# Designing a nanobody against a bacterial YbjN domain-containing protein

The target was a bacterial YbjN domain-containing protein, possibly a single domain of it. Its binding site lay across several β-strands and their adjoining loops.

Target sequence: MITDFLHKCGDTDKEFVSENEWWVVSGSVKVQIFLTNMEENAELVVAANLFPYPEQNAEVNAYVLKLNGTLKLKGVSFGIRNQHLILSYIRPVQGLDPGELEWIIASIAVIADEYDDFLIEKFKL

Starting nanobody: QVQLQESGGGLVQAGGSLRLSCAVSGISVNWFSTYWYRQAPGKQRELVAIINFFGVINYADSAKGRFTISRDNTKNTVYLQMDNLKPEDTAVYYCNARSSRGSYWGQGTQVTVSS

Here is the predicted structure of the unmutated complex.
């Protein structure tokens, strides 16, 4: 399903790792796509790592938390995982169509591109 | 410098077990998605197991129920426990660590399963 959807996506570099894991380059952003399991209740995860974030910064955390609370992120959320600031979008895989997947990937890529260097510069990271 | 080094391969009788290790240096292992591949002579390299950046684990059909991937952040190492080995598991096993910043491969470790 996801593999077939990605073949229909436009001009992007794609790497098919397995039945449930893919890497996609959209613009300048490397995006990871995977399923949480292979059951009908699986969730689709689309994520990008912005930058290493080993020492948390309270001002950065407050800023991105406010962004998560706006309508600007199109369902994408900032998060912290494994000492990285990340962006992710999570939804049930059931009912997904190719246009929706393409839109999620593009949304992650656009937001990552907008905020990566901006956050580093603004907060002297 | 990120470096990966596989170990734990060798000769084992069918039905036996081996534990492969992929030791990572230069950066924390939990910064990567980590993959075990294998390649038998004359065959294409095939995926065996995944433990990704988010900790999600997946196996190829040939490995399900017999192999277990795990990650030990304290030892900065990813393991592949291989149980109930069969002659068709004979291959060079490679670990691959991947992040947004790069993809790194070990040199491989030979696993030979005799009848």
């Amino acid at each position: 399903m996801i593999t077939d959807f990605l073949h229909k996506c436009g001009d992007t570099d794609k790497e098919f790792v397995s039945e449930n894991e893919w890497w996609v380059v959209s613009g300048s952003v490397k995006v990871q796509i995977f399923l949480t399991n292979m059951e009908e209740n699986a969730e689709l995860v689309v994520a990008a790592n912005l930058f290493p974030y080993p020492e948390q910064n309270a001002e950065v955390n407050a800023y991105v938390l406010k962004l998560n609370g706006t309508l600007k992120l199109k369902g994408v959320s900032f998060g912290i995982r494994n000492q990285h600031l990340i962006l992710s979008y999570i939804r049930p895989v059931q009912g997904l169509d190719p246009g929706e997947l393409e839109w999620i990937i593009a949304s992650i890529a656009v937001i990552a591109d907008e905020y990566d260097d901006f956050l580093i510069e603004k907060f002297k990271l | 410098q990120v470096q990966l080094q596989e170990s734990g391969g060798g000769l084992v009788q069918a039905g036996g077990s081996l534990r492969l290790s992929c030791a990572v240096s230069g950066i924390s292992v939990n910064w990567f998605s980590t993959y075990w591949y294998r390649q038998a002579p004359g065959k294409q390299r095939e995926l065996v197991a995944i433990i990704n950046f988010f900790g999600v684990i997946n196996y190829a059909d040939s490995a399900k129920g017999r192999f277990t991937i795990s990650r030990d952040n304290t030892k900065n190492t990813v393991y592949l426990q291989m149980d109930n080995l069969k002659p068709e598991d004979t291959a060079v096993y490679y670990c691959n660590a991947r992040s947004s910043r790069g993809s790194y491969w070990g040199q491989g470790t030979q696993v030979t399963v005799s009848s």

All structures and binding outcomes here were computed, and none was measured. Numbering is sequential along each chain rather than following an antibody scheme.

Every replacement was in the binder, mainly or wholly within its recognition loops, CDR1 to CDR3. Each mutant was made from, and compared with, the best design so far, called the template.

## Tyrosine in place of Asn30, phenylalanine of Tyr35, leucine of Phe53, histidine of Asn58

In this mutant, predicted recognition of the target was poorer than in the template. No reliable pose emerged. In CDR1, Tyr35 had hydrogen-bonded to target Glu21 and Trp23, which phenylalanine cannot do. In CDR2, Phe53 had packed against target Asn49, Arg81, Asn82 and His84. Either loss may have mattered.

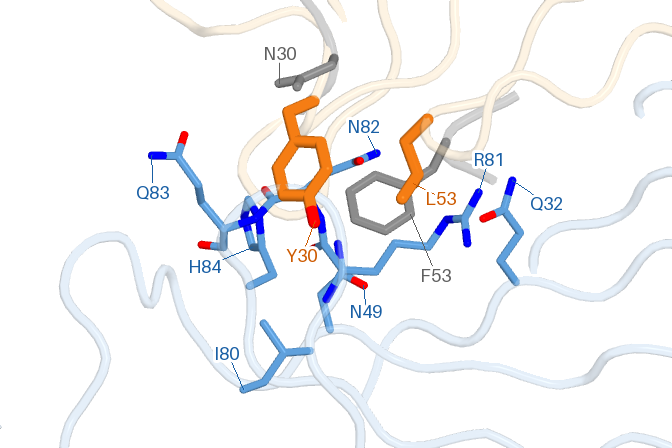
Leucine in place of Phe53 and tyrosine of Asn30, overlaid on the template's pose, with old side chains gray, new ones orange and target residues, including Arg81 and Asn82, blue. In every panel, a dashed line is a polar contact in that particular model; the text follows the consensus of the predictions, so the two can differ.

## Glutamate in place of Tyr35, tyrosine of Asn58, glycine of Ser99

These replacements probably cost affinity, according to the prediction. Tyr58 lay against target Ser18, Glu19 and Asn20, and Gly99 gained a backbone hydrogen bond to target Lys30. Glu35, however, surrendered the tyrosine's contacts and put negative charge beside target Glu21, a plausible source of repulsion.

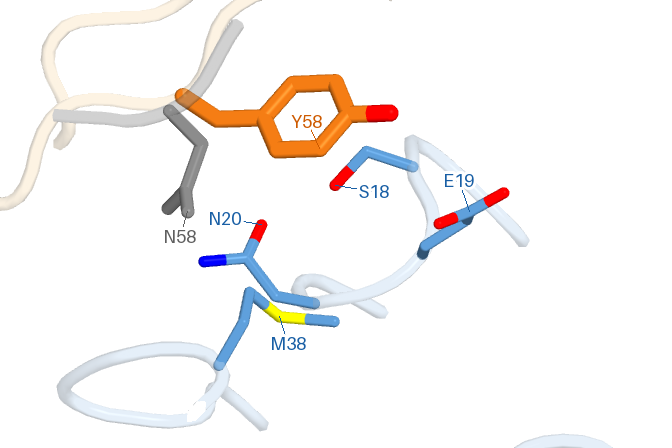
Tyrosine in place of Asn58, with target Ser18, Glu19 and Asn20.

## Threonine in place of Tyr35, tyrosine of Asn52, aspartate of Arg98, glycine of Ser99

This set was expected to weaken the complex greatly. Its placement was uncertain. CDR3's Arg98 had formed a salt bridge with target Glu15, which aspartate might instead repel, and threonine has much less reach than Tyr35.

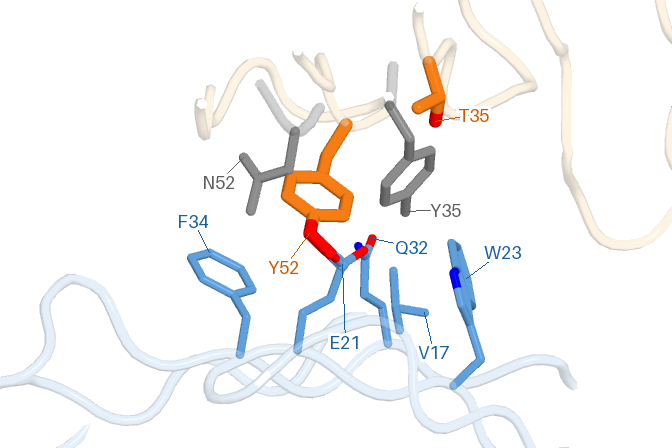
Tyrosine in place of Asn52 and threonine of Tyr35, with target Glu21, Trp23 and Gln32.

## Serine in place of Trp31, glycine of Arg98, aspartate of Ser99

As a result of these replacements, much predicted affinity was lost. Trp31 had rested on target Pro52 and His84, and glycine left position 98 no side chain for target Glu15. Without a dependable pose, the cause remained open.

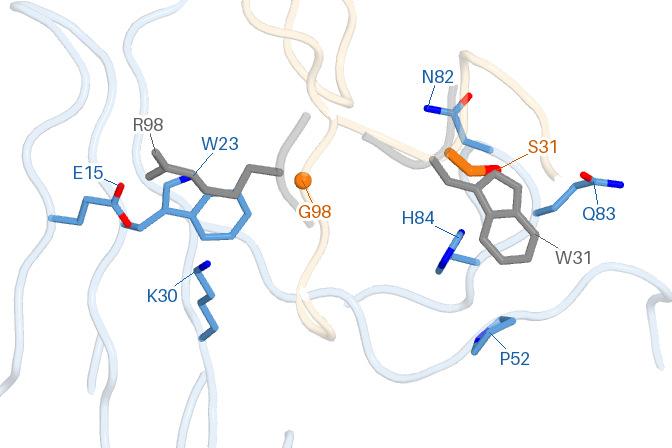
Serine in place of Trp31 and glycine of Arg98, with target Glu15, Pro52 and His84.

## Glutamine in place of Trp31, histidine of Ser33, glutamate of Phe54, glutamine of Ser100

If tested, this mutant was expected to come out far behind the template. It could not be placed reliably. Phe54 had covered target Phe34, Ala47, Ile86 and Arg81, a largely hydrophobic patch probably ill suited to glutamate.

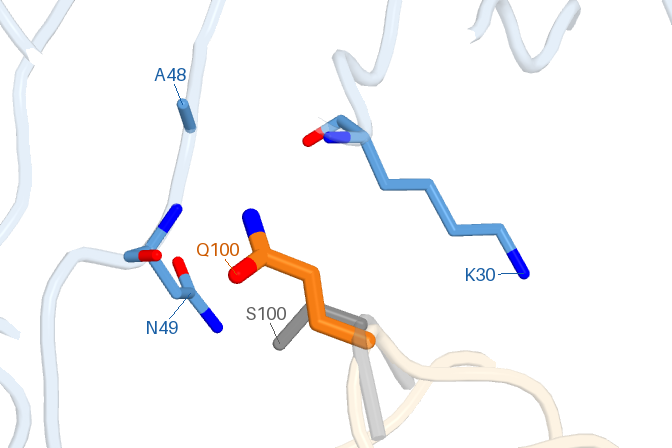
Glutamine in place of Ser100, overlaid on the template's pose, with target Lys30, Ala48 and Asn49.

## Alanine in place of Ser33, isoleucine of Phe53, methionine of Ser99, threonine of Ser100

Here the binder's modelled hold was much weaker. No trustworthy arrangement was found. Alanine lacks the hydroxyl with which Ser33 could bond to target Gln32, and branched isoleucine may have been a poor substitute for a flat ring.

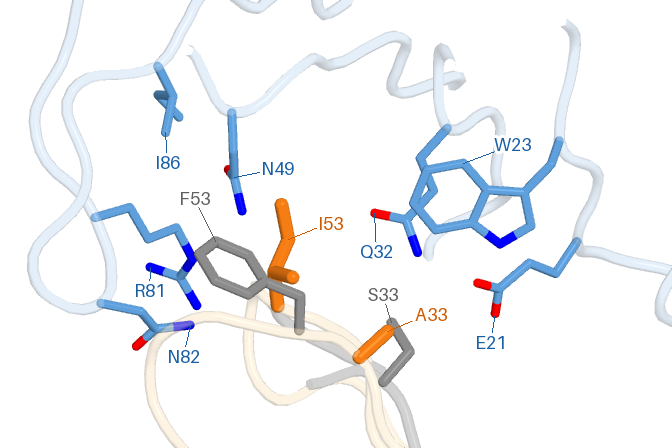
Isoleucine in place of Phe53 and alanine of Ser33, with target Gln32, Asn49 and Arg81.

## Arginine in place of Asn58, glutamine of Arg98, aspartate of Ser99

Predicted recognition improved, and this mutant became the template. Gln98 traded the salt bridge for hydrogen bonds to target Glu15, Trp23 and Lys30, and packed on Trp23. An amide both donates and accepts hydrogen bonds, which probably suited these mixed neighbours.

The longer Arg58 reached the backbone of target Leu35 and Thr36, while the backbones of binder Asp99 and Gly102 bonded to target Lys30. Binder Asn52 also gained a hydrogen bond to target Glu21. No replacement could be credited alone.

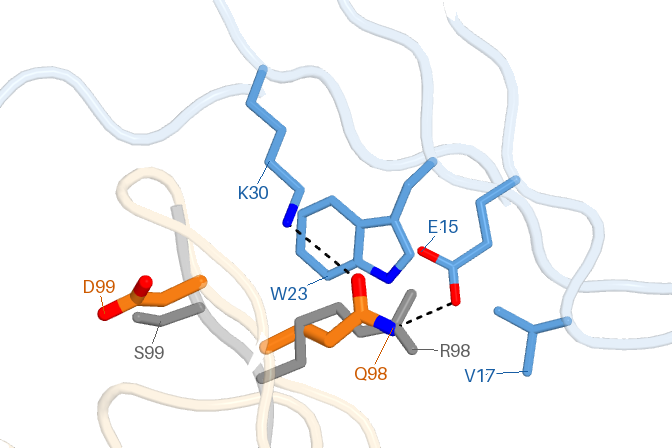
Glutamine in place of Arg98 and aspartate of Ser99, with target Glu15, Trp23 and Lys30.

## Phenylalanine in place of Tyr35, leucine of Ile50, threonine of Ser100

The predicted verdict was a large loss of affinity. These chemically modest changes left no convincing pose. Tyr35's hydroxyl was again missing, and leucine may have altered Ile50's fit against target Glu21.

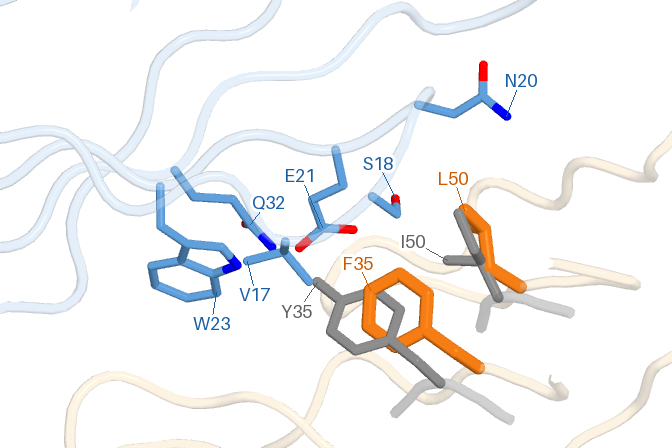
Phenylalanine in place of Tyr35 and leucine of Ile50, with target Val17, Glu21 and Trp23.

## Tyrosine in place of Phe53, isoleucine of Ser100, phenylalanine of Gly102

These replacements were expected to leave a far weaker complex. The pose was unresolved. Gly102's backbone had bonded to target Lys30, and added bulk there or at position 100 may have obstructed that close approach.

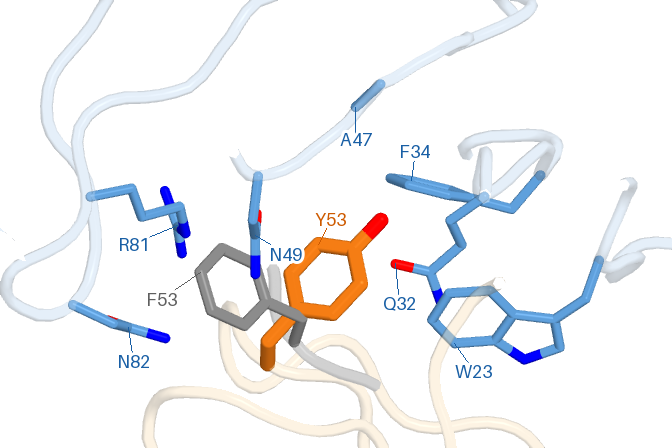
Tyrosine in place of Phe53, overlaid on the template's pose, with target Gln32, Asn49 and Arg81.

## Proline in place of Ser33, leucine of Asn52, asparagine of Arg58, asparagine of Ser103

Computed affinity fell sharply with this set. No firm placement emerged. Proline and leucine side chains cannot hydrogen-bond to target Gln32 and Glu21, and asparagine probably lacked Arg58's reach to the target backbone.

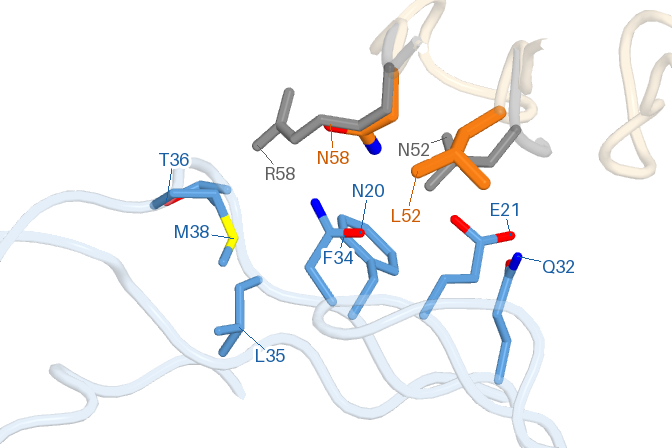
Leucine in place of Asn52 and asparagine of Arg58, overlaid on the template's pose, with target Glu21, Leu35 and Thr36.

## Valine in place of Asn30, arginine of Ser33, glutamine of Ile50, alanine of Asn52

This mutant was predicted to trail the template by a wide margin. Its position was uncertain. Arginine may have crowded the space where Ser33 met target Gln32, while alanine could not keep Asn52's bond to target Glu21.

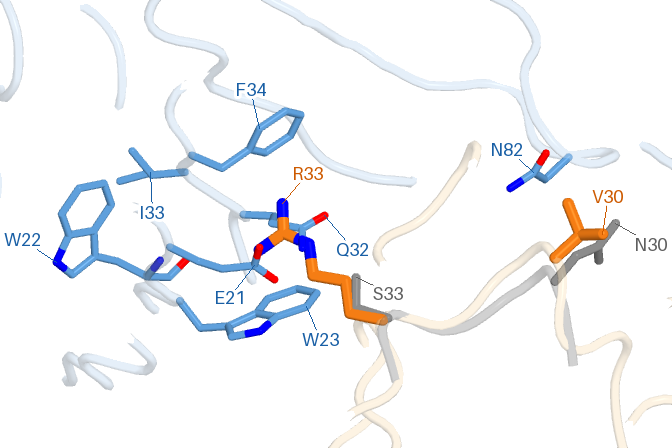
Valine in place of Asn30 and arginine of Ser33, overlaid on the template's pose, with target Gln32 and Asn82.

## Phenylalanine in place of Tyr35, serine of Phe53, isoleucine of Arg58, glutamate of Asp99

The binder's predicted hold was far weaker here. The pose shifted, and Phe35 met target Ser18 without the former bonds to Glu21 and Trp23. Ser53 bonded to target Gln32 but lost the ring's packing. Ile58 touched target Asn37 and Met38 instead of bonding to backbone, while Glu99 kept its link to target Lys30. The new contacts apparently failed to compensate.

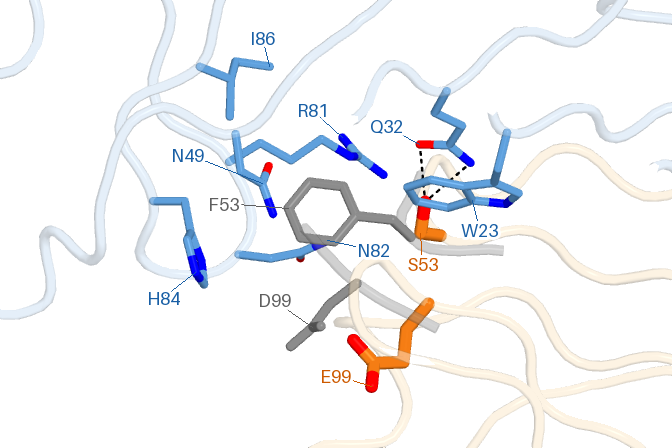
Serine in place of Phe53 and glutamate of Asp99, with target Gln32, Arg81 and Asn82.

## Tryptophan in place of Tyr35, aspartate of Asn52, tyrosine of Phe53, glutamine of Arg58

Modelled recognition was much poorer than in the template. No reliable pose was obtained. Aspartate put an acid where Asn52 had bonded to target Glu21, and tryptophan may not have reproduced Tyr35's bonding geometry.

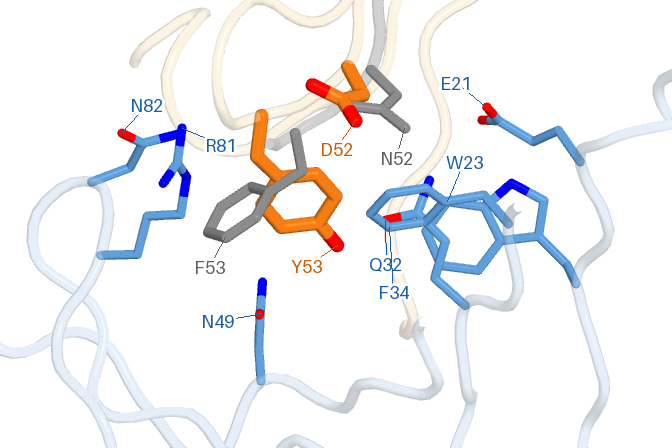
Tyrosine in place of Phe53 and aspartate of Asn52, overlaid on the template's pose, with target Glu21, Gln32 and Arg81.

## Aspartate in place of Ile50, aspartate of Gly55, proline of Val56

The prediction pointed to a steep loss of affinity. The binder could not be positioned with confidence. Asp50 may have repelled target Glu21, and proline may have distorted CDR2 where Val56 had met target Phe34.

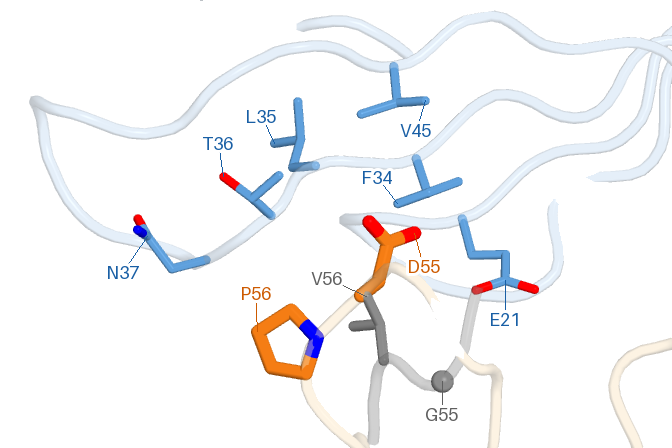
Aspartate in place of Gly55 and proline of Val56, overlaid on the template's pose, with target Phe34 and Thr36.

## Phenylalanine in place of Trp31, leucine of Tyr35, valine of Phe53

This combination was expected to weaken the complex severely. Its pose remained unsettled. Leucine could not supply Tyr35's hydrogen bonds, and valine probably filled too little of Phe53's space.

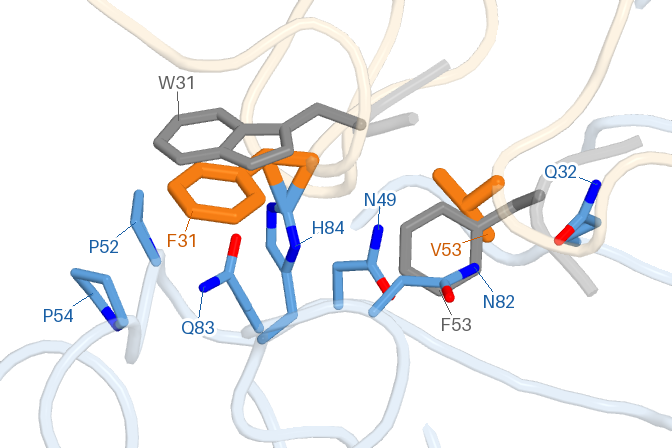
Phenylalanine in place of Trp31 and valine of Phe53, with target Asn49, Pro52 and His84.

## Alanine in place of Trp31, tryptophan of Phe53, aspartate of Gly55, histidine of Arg101

As a result of these replacements, predicted affinity was gained, and all were carried forward. Trp53 packed against target Ala47, Ala48, Asn49, Arg81 and Ile86 and hydrogen-bonded to target Gln32, plausibly because indole combines a broad surface with an NH donor.

Asp55 formed a salt bridge with target Arg81, suggesting that its earlier companions explained the previous loss. His101 bonded to the backbone of target Asn49 and Leu50, whereas Arg101 had made no lasting contact. Ala31 only grazed the target, so Trp31 was dispensable in this combination. The individual contributions were not separated.

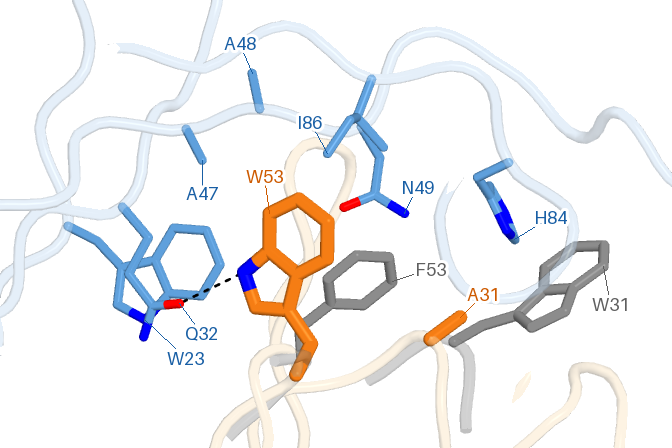
Tryptophan in place of Phe53 and alanine of Trp31, with target Gln32, Ala47, Asn49 and Ile86.

## The resulting design

That mutant was the best overall, carrying Ala31, Trp53, Asp55, Arg58, Gln98, Asp99 and His101. It was predicted to bind far better than the starting nanobody, with moderate confidence in its interface.

Final sequence: QVQLQESGGGLVQAGGSLRLSCAVSGISVNAFSTYWYRQAPGKQRELVAIINWFDVIRYADSAKGRFTISRDNTKNTVYLQMDNLKPEDTAVYYCNAQDSHGSYWGQGTQVTVSS

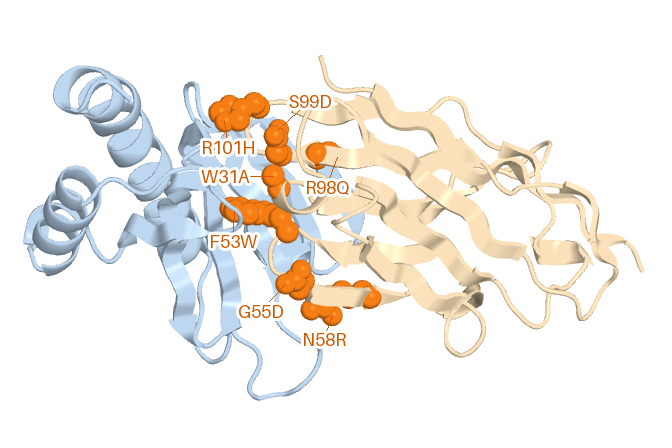
The whole final complex, with the target pale blue, the binder pale orange and side chains differing from the start as orange spheres.

## What the predictions favored

The predictions favored aromatic packing bordered by well-matched polar groups. In CDR2, this meant tryptophan at binder position 53 near target Gln32 and Asn49, phenylalanine at 54 against target Phe34 and Val45, aspartate at 55 beside target Arg81, and arginine at 58 reaching the backbone of target Leu35.

Binder Ser33, Tyr35 and Asn52 supplied hydrogen bonds around target Glu21, Trp23 and Gln32, and every mutant replacing any of them fared worse. In CDR3, the favored design had glutamine at 98, histidine at 101, and small residues at 100 and 102 close to target Lys30.

The predictions argued against acids near target Glu15 or Glu21, losing Tyr35's hydroxyl, shrinking position 53, and charge at 54. Because replacements always came in groups, these preferences remained inferences.